# Shaping a minibinder for a DUF488 protein

We begin with a helical minibinder of 72 residues that has no reliably predicted way of sitting on its target, a DUF488 domain-containing protein from Aquisalimonas.

The target sequence: MQRLVTIGYERATMEAFLQALQVAGIDVLVDVRQAPVSRRAGFSRRQLADALAASGIEYRHEGALGAPKPIRDAVKAGGDYATFFQAYEAHLATRSDRVDGLVSDLADSSVALMCYERDVAICHRGTVAREIGRRTGLEPVHLQP

The starting binder: QFLSEEARRELKILVRRLRENGPMSAKEEMDAFYALFEQFFEQALENGNSDEELDALEKLFDEEIEYIKEEQ

The predicted pose of the binder on its target:
Amino acid sequence: MQRLVTIGYERATMEAFLQALQVAGIDVLVDVRQAPVSRRAGFSRRQLADALAASGIEYRHEGALGAPKPIRDAVKAGGDYATFFQAYEAHLATRSDRVDGLVSDLADSSVALMCYERDVAICHRGTVAREIGRRTGLEPVHLQP
Amino acid sequence: QFLSEEARRELKILVRRLRENGPMSAKEEMDAFYALFEQFFEQALENGNSDEELDALEKLFDEEIEYIKEEQ
């Protein structure tokens, strides 16, 4: 059976991150950061893709599913997460075709949705996982490497 | 499409403009730099830049990060 997981790299080493994906049997990691840029060594686009390929995992960036900068900035400036997720849900509703693409991937691949936050409850990746789960019947598993 | 020298000059100009807002801590400076990098990367994706061009952009930002760390 194909799996849908989420994963964040906050406070994770690259080694623990890759091991969690391998133990989960992940075929493709889908990076849902709007821009795949990180201060954390190894977690920007090229370096991450190379490390995943060395572990037999395909990397794909889906920036269109990222949380837009204005709503991310509003939370950083003291806004609440309820407002953030309401705005993100509206954004995701305009990206239904991209979500369909991920649903199609799950027909023969196990997929991980990736962003920064350790806690999925404060990350837009959880919203994407719930929507895919609603469309497929799959129960997402939230990894914490 | 990115010429290393031209892209580097543009980046330095934008970093200088950020610093013109007054003194910044090392953390504030690095946060501003990564915000700028995110903007450049997002624009390159919207422009349809190739993987080679994205790699070149990442390399320029890595080099500029090392320069900024040496100054602070």
């Amino acid at each position: 059976m194909q799996r849908l997981v989420t994963i964040g790299y906050e406070r994770a080493t690259m080694e623990a991150f890759l091991q969690a994906l391998q133990v989960a049997g992940i075929d493709v990691l889908v990076d849902v950061r709007q821009a795949p840029v990180s201060r954390r060594a190894g977690f920007s686009r090229r370096q991450l893709a190379d490390a995943l390929a060395a572990s037999g995992i395909e990397y794909r960036h889906e920036g269109a599913l990222g949380a837009p900068k204005p709503i991310r900035d509003a939370v950083k400036a003291g806004g609440d997460y309820a407002t953030f997720f309401q705005a993100y849900e509206a954004h995701l509703a305009t990206r239904s075709d991209r979500v369909d693409g991920l649903v199609s991937d799950l027909a023969d691949s196990s997929v991980a949705l990736m962003c920064y936050e350790r806690d999925v409850a404060i990350c837009h990746r959880g919203t994407v996982a719930r929507e895919i789960g609603r469309r497929t019947g799959l129960e997402p598993v939230h990894l914490q490497p | 499409q990115f010429l290393s020298e031209e892209a580097r000059r543009e980046l330095k100009i934008l970093v200088r403009r950020l610093r013109e807002n007054g003194p910044m801590s090392a953390k504030e400076e690095m946060d501003a730099f990564y915000a700028l990098f995110e903007q450049f990367f997002e624009q390159a994706l919207e422009n349809g830049n190739s993987d080679e061009e994205l790699d070149a952009l990442e390399k320029l930002f890595d080099e500029e990060i090392e320069y900024i760390k040496e100054e602070q």

Every structure and every effect on binding here is computed, not measured. Each step edits the binder's parent sequence, the best design so far, and is compared with it.

## Step 1: F41→D + D51→Q

The F41→D + D51→Q variant's predicted affinity is lower than the parent's. The edits put a charge on helix 2 and remove one from helix 3. Neither design settles into a dependable pose, so contacts cannot tell us why.

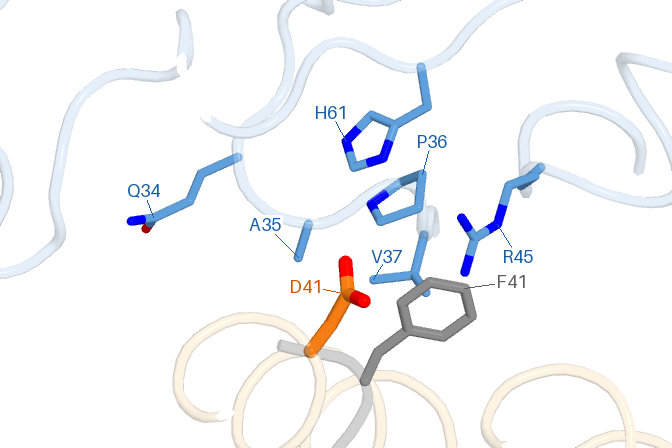
F41→D near target P36, V37 and R45, with the old side chain gray, the new one orange and target residues blue. Throughout, dashed lines are the polar contacts of just the one model drawn; some don't hold up in repeat predictions, and the text doesn't count them.

## Step 2: F41→M

The F41→M change is predicted to help binding. A defined pose emerges, with M41 resting against target V37. A flexible, nonpolar side chain may fit this loop better than a rigid ring. We carry M41 forward.

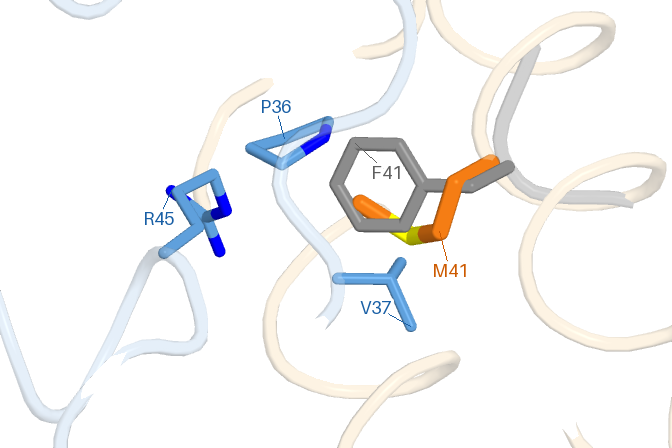
F41→M beside target P36, V37 and R45.

## Step 3: Y34→H

For Y34→H, the prediction is strongly unfavorable. The tyrosine on helix 2 lies against target V37 and R39; with histidine, the pose becomes uncertain. The smaller, more polar ring probably covers that loop less well.

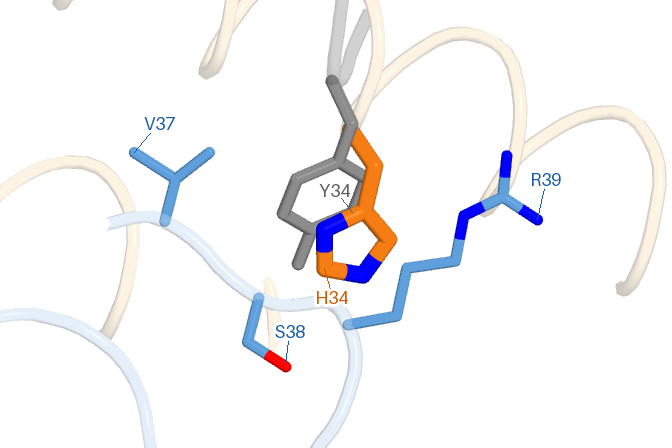
Y34→H beside target V37, S38 and R39.

## Step 4: E38→D + E42→D

In the E38→D + E42→D variant, the modelled interaction weakens. In the parent, binder E38 touches target A35 and V37, and E42 touches Q34 and A35. With the shorter acids, the binder sits differently: D38 forms a salt bridge with target R39, and D42 meets K69. Those contacts apparently do not repay the lost packing.

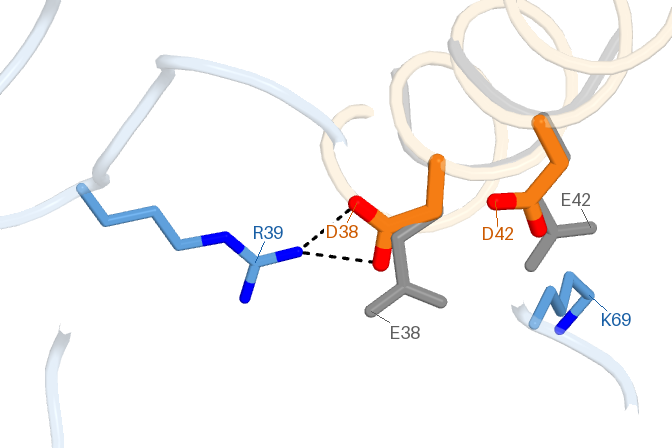
E38→D + E42→D near target R39 and K69, with the old binder laid onto the new pose.

## Step 5: D55→K

The D55→K variant, modelled with the target, seems a weaker binder. On helix 3, D55 pairs with target R45 and leans against R46. Lysine leaves no dependable pose, plausibly because these arginines repel it.

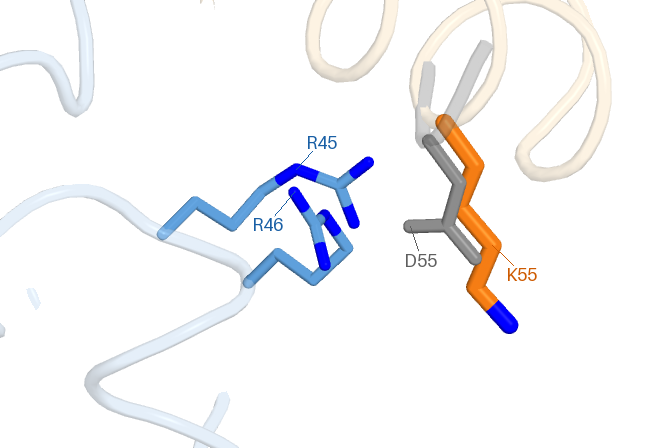
D55→K beside target R45 and R46.

## Step 6: E58→I + K59→R

The computed verdict on E58→I + K59→R is a large loss. Binder E58 packs against both arginines, forms a salt bridge with R45 and hydrogen-bonds to the R46 backbone, while K59 only grazes R46. The variant has no clear pose. Losing the acid is the likely cause, though the edits are not separated.

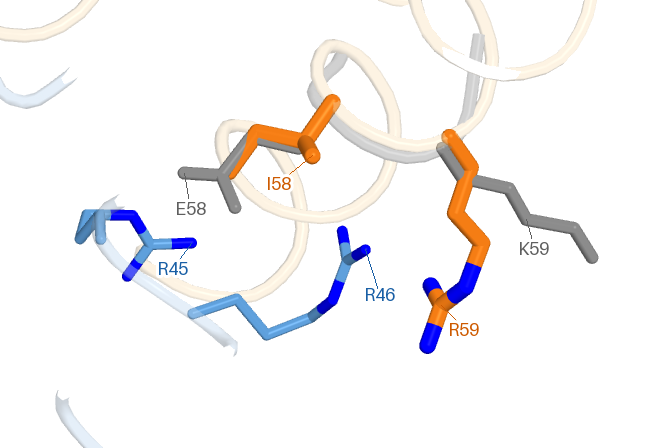
E58→I + K59→R near target R45 and R46, with the variant laid onto the earlier pose.

## Step 7: L54→M + E58→Y

The L54→M + E58→Y variant's predicted affinity falls far below the parent's. Binder L54 normally rests on target R45, which E58 also grips. Again the pose becomes uncertain. Tyrosine cannot replace a salt bridge, but methionine may share the blame.

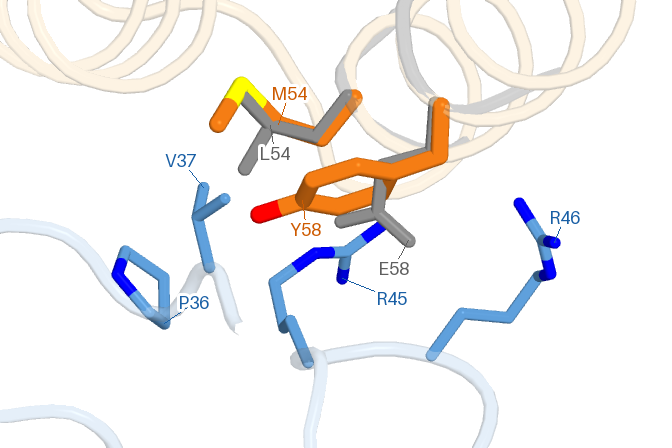
L54→M + E58→Y near target P36, V37, R45 and R46, with the variant laid onto the earlier pose.

## Step 8: L54→K

The L54→K change is expected to hurt binding. Where leucine packs against target R45, lysine brings a like charge close, suggesting repulsion. Binder M41 replaces L45 against target P36, and E58 loses its backbone hydrogen bond.

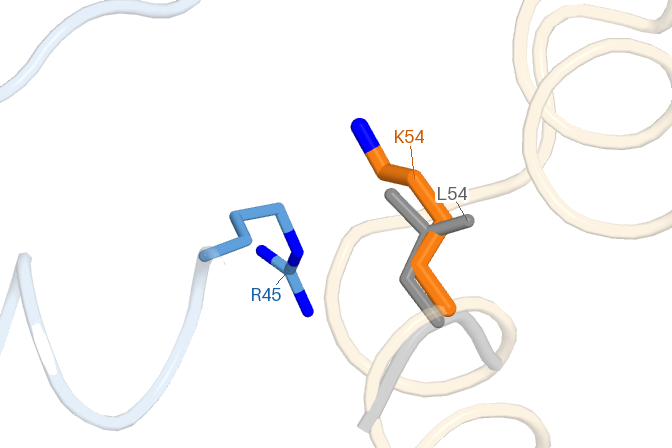
L54→K beside target R45.

## Step 9: A35→D + E42→I

For A35→D + E42→I, the prediction is favorable. Binder A35 has no lasting contact, whereas D35 forms a salt bridge with target K69. I42 keeps the glutamate's contacts with target Q34 and A35 and adds K69. Nearby, binder E38 pairs with R72 and Q39 meets K69.

Helix 2 thus appears better anchored, although we cannot divide the credit. The shifts at P36 and E58 from step 8 recur, so they are apparently tolerable. Both edits join the parent sequence.

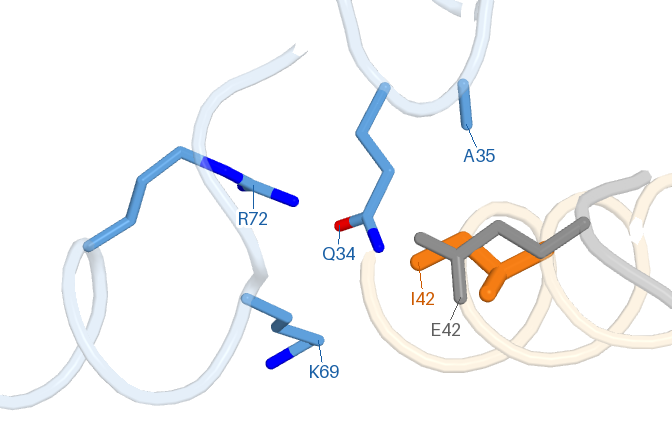
E42→I among target Q34, A35, K69 and R72.

## Step 10: I42→A + E58→Q

In the I42→A + E58→Q variant, the computed interaction weakens. Alanine only brushes target A35, giving up Q34 and K69. Glutamine, similar in shape to glutamate but uncharged, loses the R45 salt bridge and just skims target S44. Binder Q39 also leaves K69, while L45 regains P36. Either lost bulk or lost charge could explain the decline.

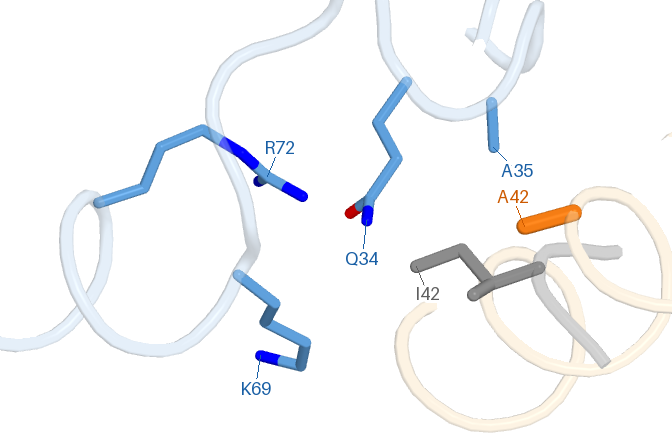
I42→A among target Q34, A35, K69 and R72.

## Step 11: Q39→E

The Q39→E variant, modelled in complex, seems about as strong a binder as the parent. Both side chains rest against target K69, and the added charge yields no salt bridge, perhaps because binder D35 already supplies one. We keep Q39.

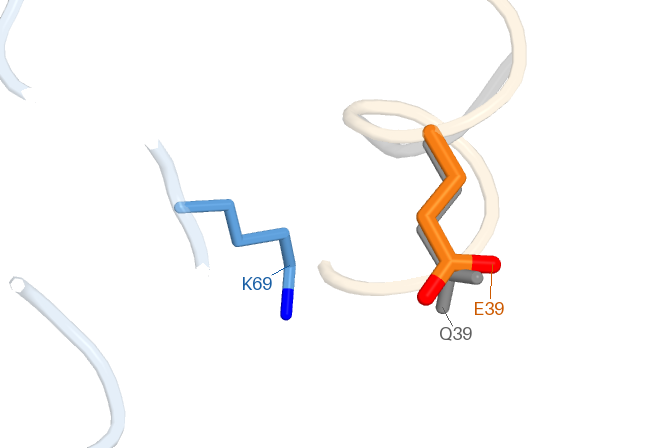
Q39→E beside target K69.

## Step 12: D35→E + D55→E

The computed verdict on D35→E + D55→E is little change. Binder E35 preserves the salt bridge to target K69. Where D55 pairs with R45 and R46, E55 engages only R46, which E58 now also touches. Charge seems to matter more than length here, and the parent stays.

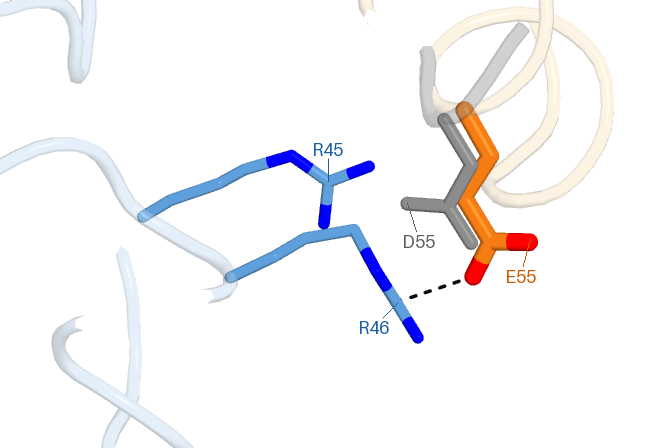
D55→E beside target R45 and R46.

## Step 13: K59→D

The K59→D variant's predicted affinity is higher than the parent's. The lysine on helix 3 has no steady partner, but aspartate forms a salt bridge with target R46. Binder E58 also shifts its packing from R45 to R46 and pairs with it. The reversal plausibly completes an acidic patch around this arginine, and we keep it.

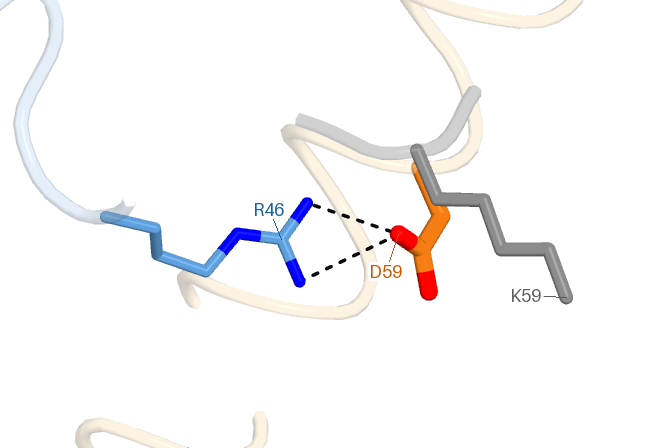
K59→D beside target R46.

## Step 14: I13→T + D62→E

The I13→T + D62→E change is predicted to help binding. Position 13, on helix 1, makes no lasting target contact either way, and both acids at position 62 pair with target R46. Glutamate's reach might improve the geometry, but the contacts do not explain the gain. Both edits go forward.

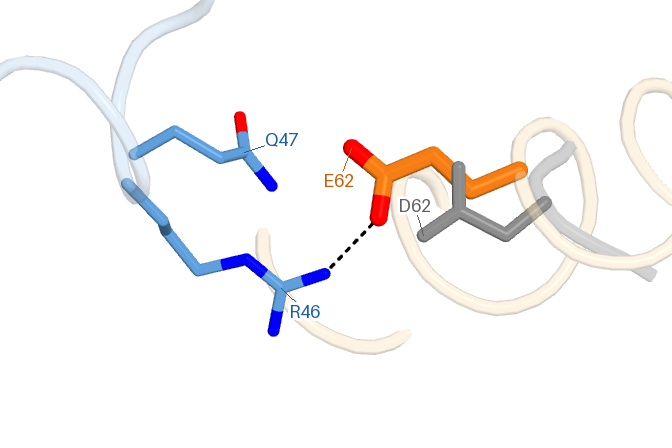
D62→E beside target R46 and Q47.

## Step 15: Y34→H + Q43→L

For Y34→H + Q43→L, the prediction is unfavorable. Binder Y34 now spans target V37, S38 and R39; histidine retains only R39, while E38 picks up V37. Position 43 has no steady contact before or after, so suspicion falls on the smaller ring.

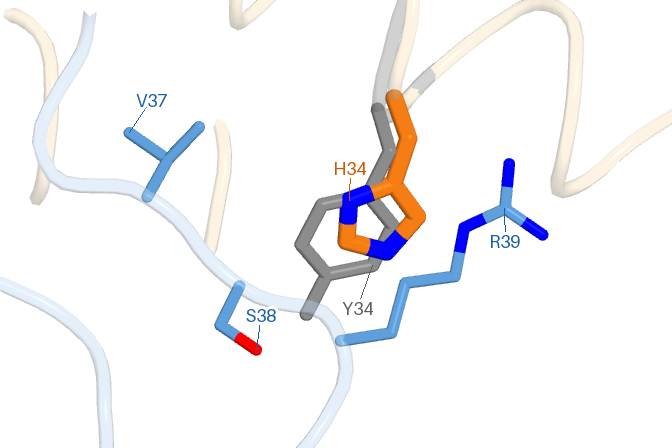
Y34→H beside target V37, S38 and R39.

## Step 16: F37→E

In the F37→E variant, the modelled interaction weakens. Glutamate still touches target V37, as phenylalanine does, but binder Y34 loses V37 and S38. The phenylalanine may both give the valine a nonpolar partner and hold the tyrosine in place.

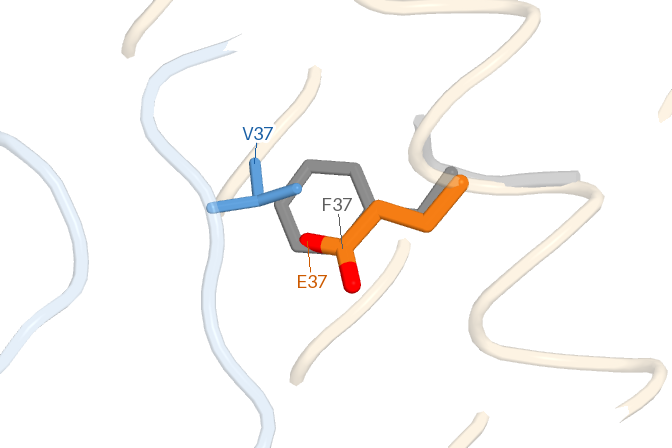
F37→E beside target V37.

## Step 17: Y34→H

The Y34→H variant, modelled on the current parent, seems a much weaker binder. Histidine again keeps target R39 and gives up V37 and S38, and binder E38's new contact with V37 apparently cannot compensate. With no accompanying edit, the loss belongs to position 34.

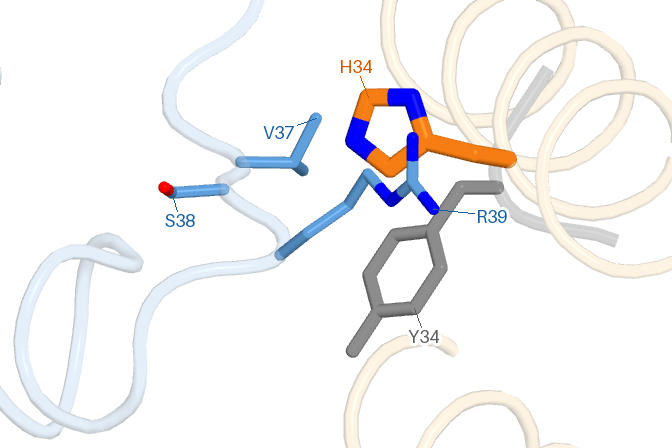
Y34→H alone, near target V37, S38 and R39.

## Step 18: Y34→H + Y67→K

The computed verdict on Y34→H + Y67→K is a loss. Histidine's contacts shrink to target R39 as before, and binder E38 meets V37. Position 67, on helix 3, has no steady contact with either side chain. The contacts do not explain why this drop is milder than with histidine alone.

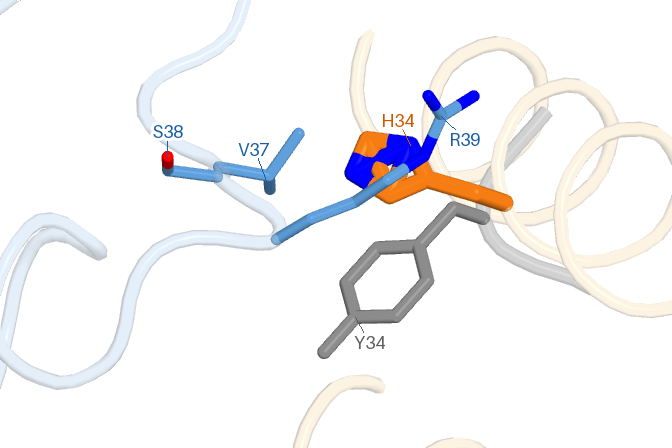
Y34→H against target V37, S38 and R39.

## What this target asks of a binder

The best design comes from step 14 and carries I13→T + A35→D + F41→M + E42→I + K59→D + D62→E. It has a confidently modelled interface and is predicted to bind far better than the start.

Its sequence: QFLSEEARRELKTLVRRLRENGPMSAKEEMDAFYDLFEQFMIQALENGNSDEELDALEDLFEEEIEYIKEEQ

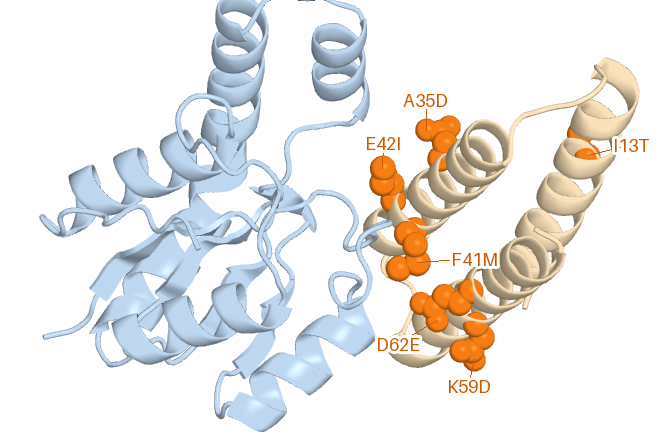
The final complex, with the target pale blue, the binder pale orange and side chains that differ from the start as orange spheres.

On helix 2, the predictions favor substantial, largely nonpolar side chains over the target loop from Q34 to R39: tyrosine at 34, phenylalanine at 37, methionine at 41 and isoleucine at 42. Acids flank this patch, with binder D31 pairing with target R39, D35 with K69 and E38 with R72.

On helix 3, they favor leucine at 54 against target R45, and acids at 55, 58, 59 and 62 around R45 and R46. Aspartate and glutamate appear interchangeable at 35 and 55, at least when swapped together.

The predictions argue against lysine at 54, 55 or 59, histidine at 34, glutamate at 37 and shortening the acids at 38 and 42 together. Every variant lacking the acid at 58 also fares worse, though always alongside another edit. The favored binder covers the target's loop closely and meets the surrounding positive charges with negative ones.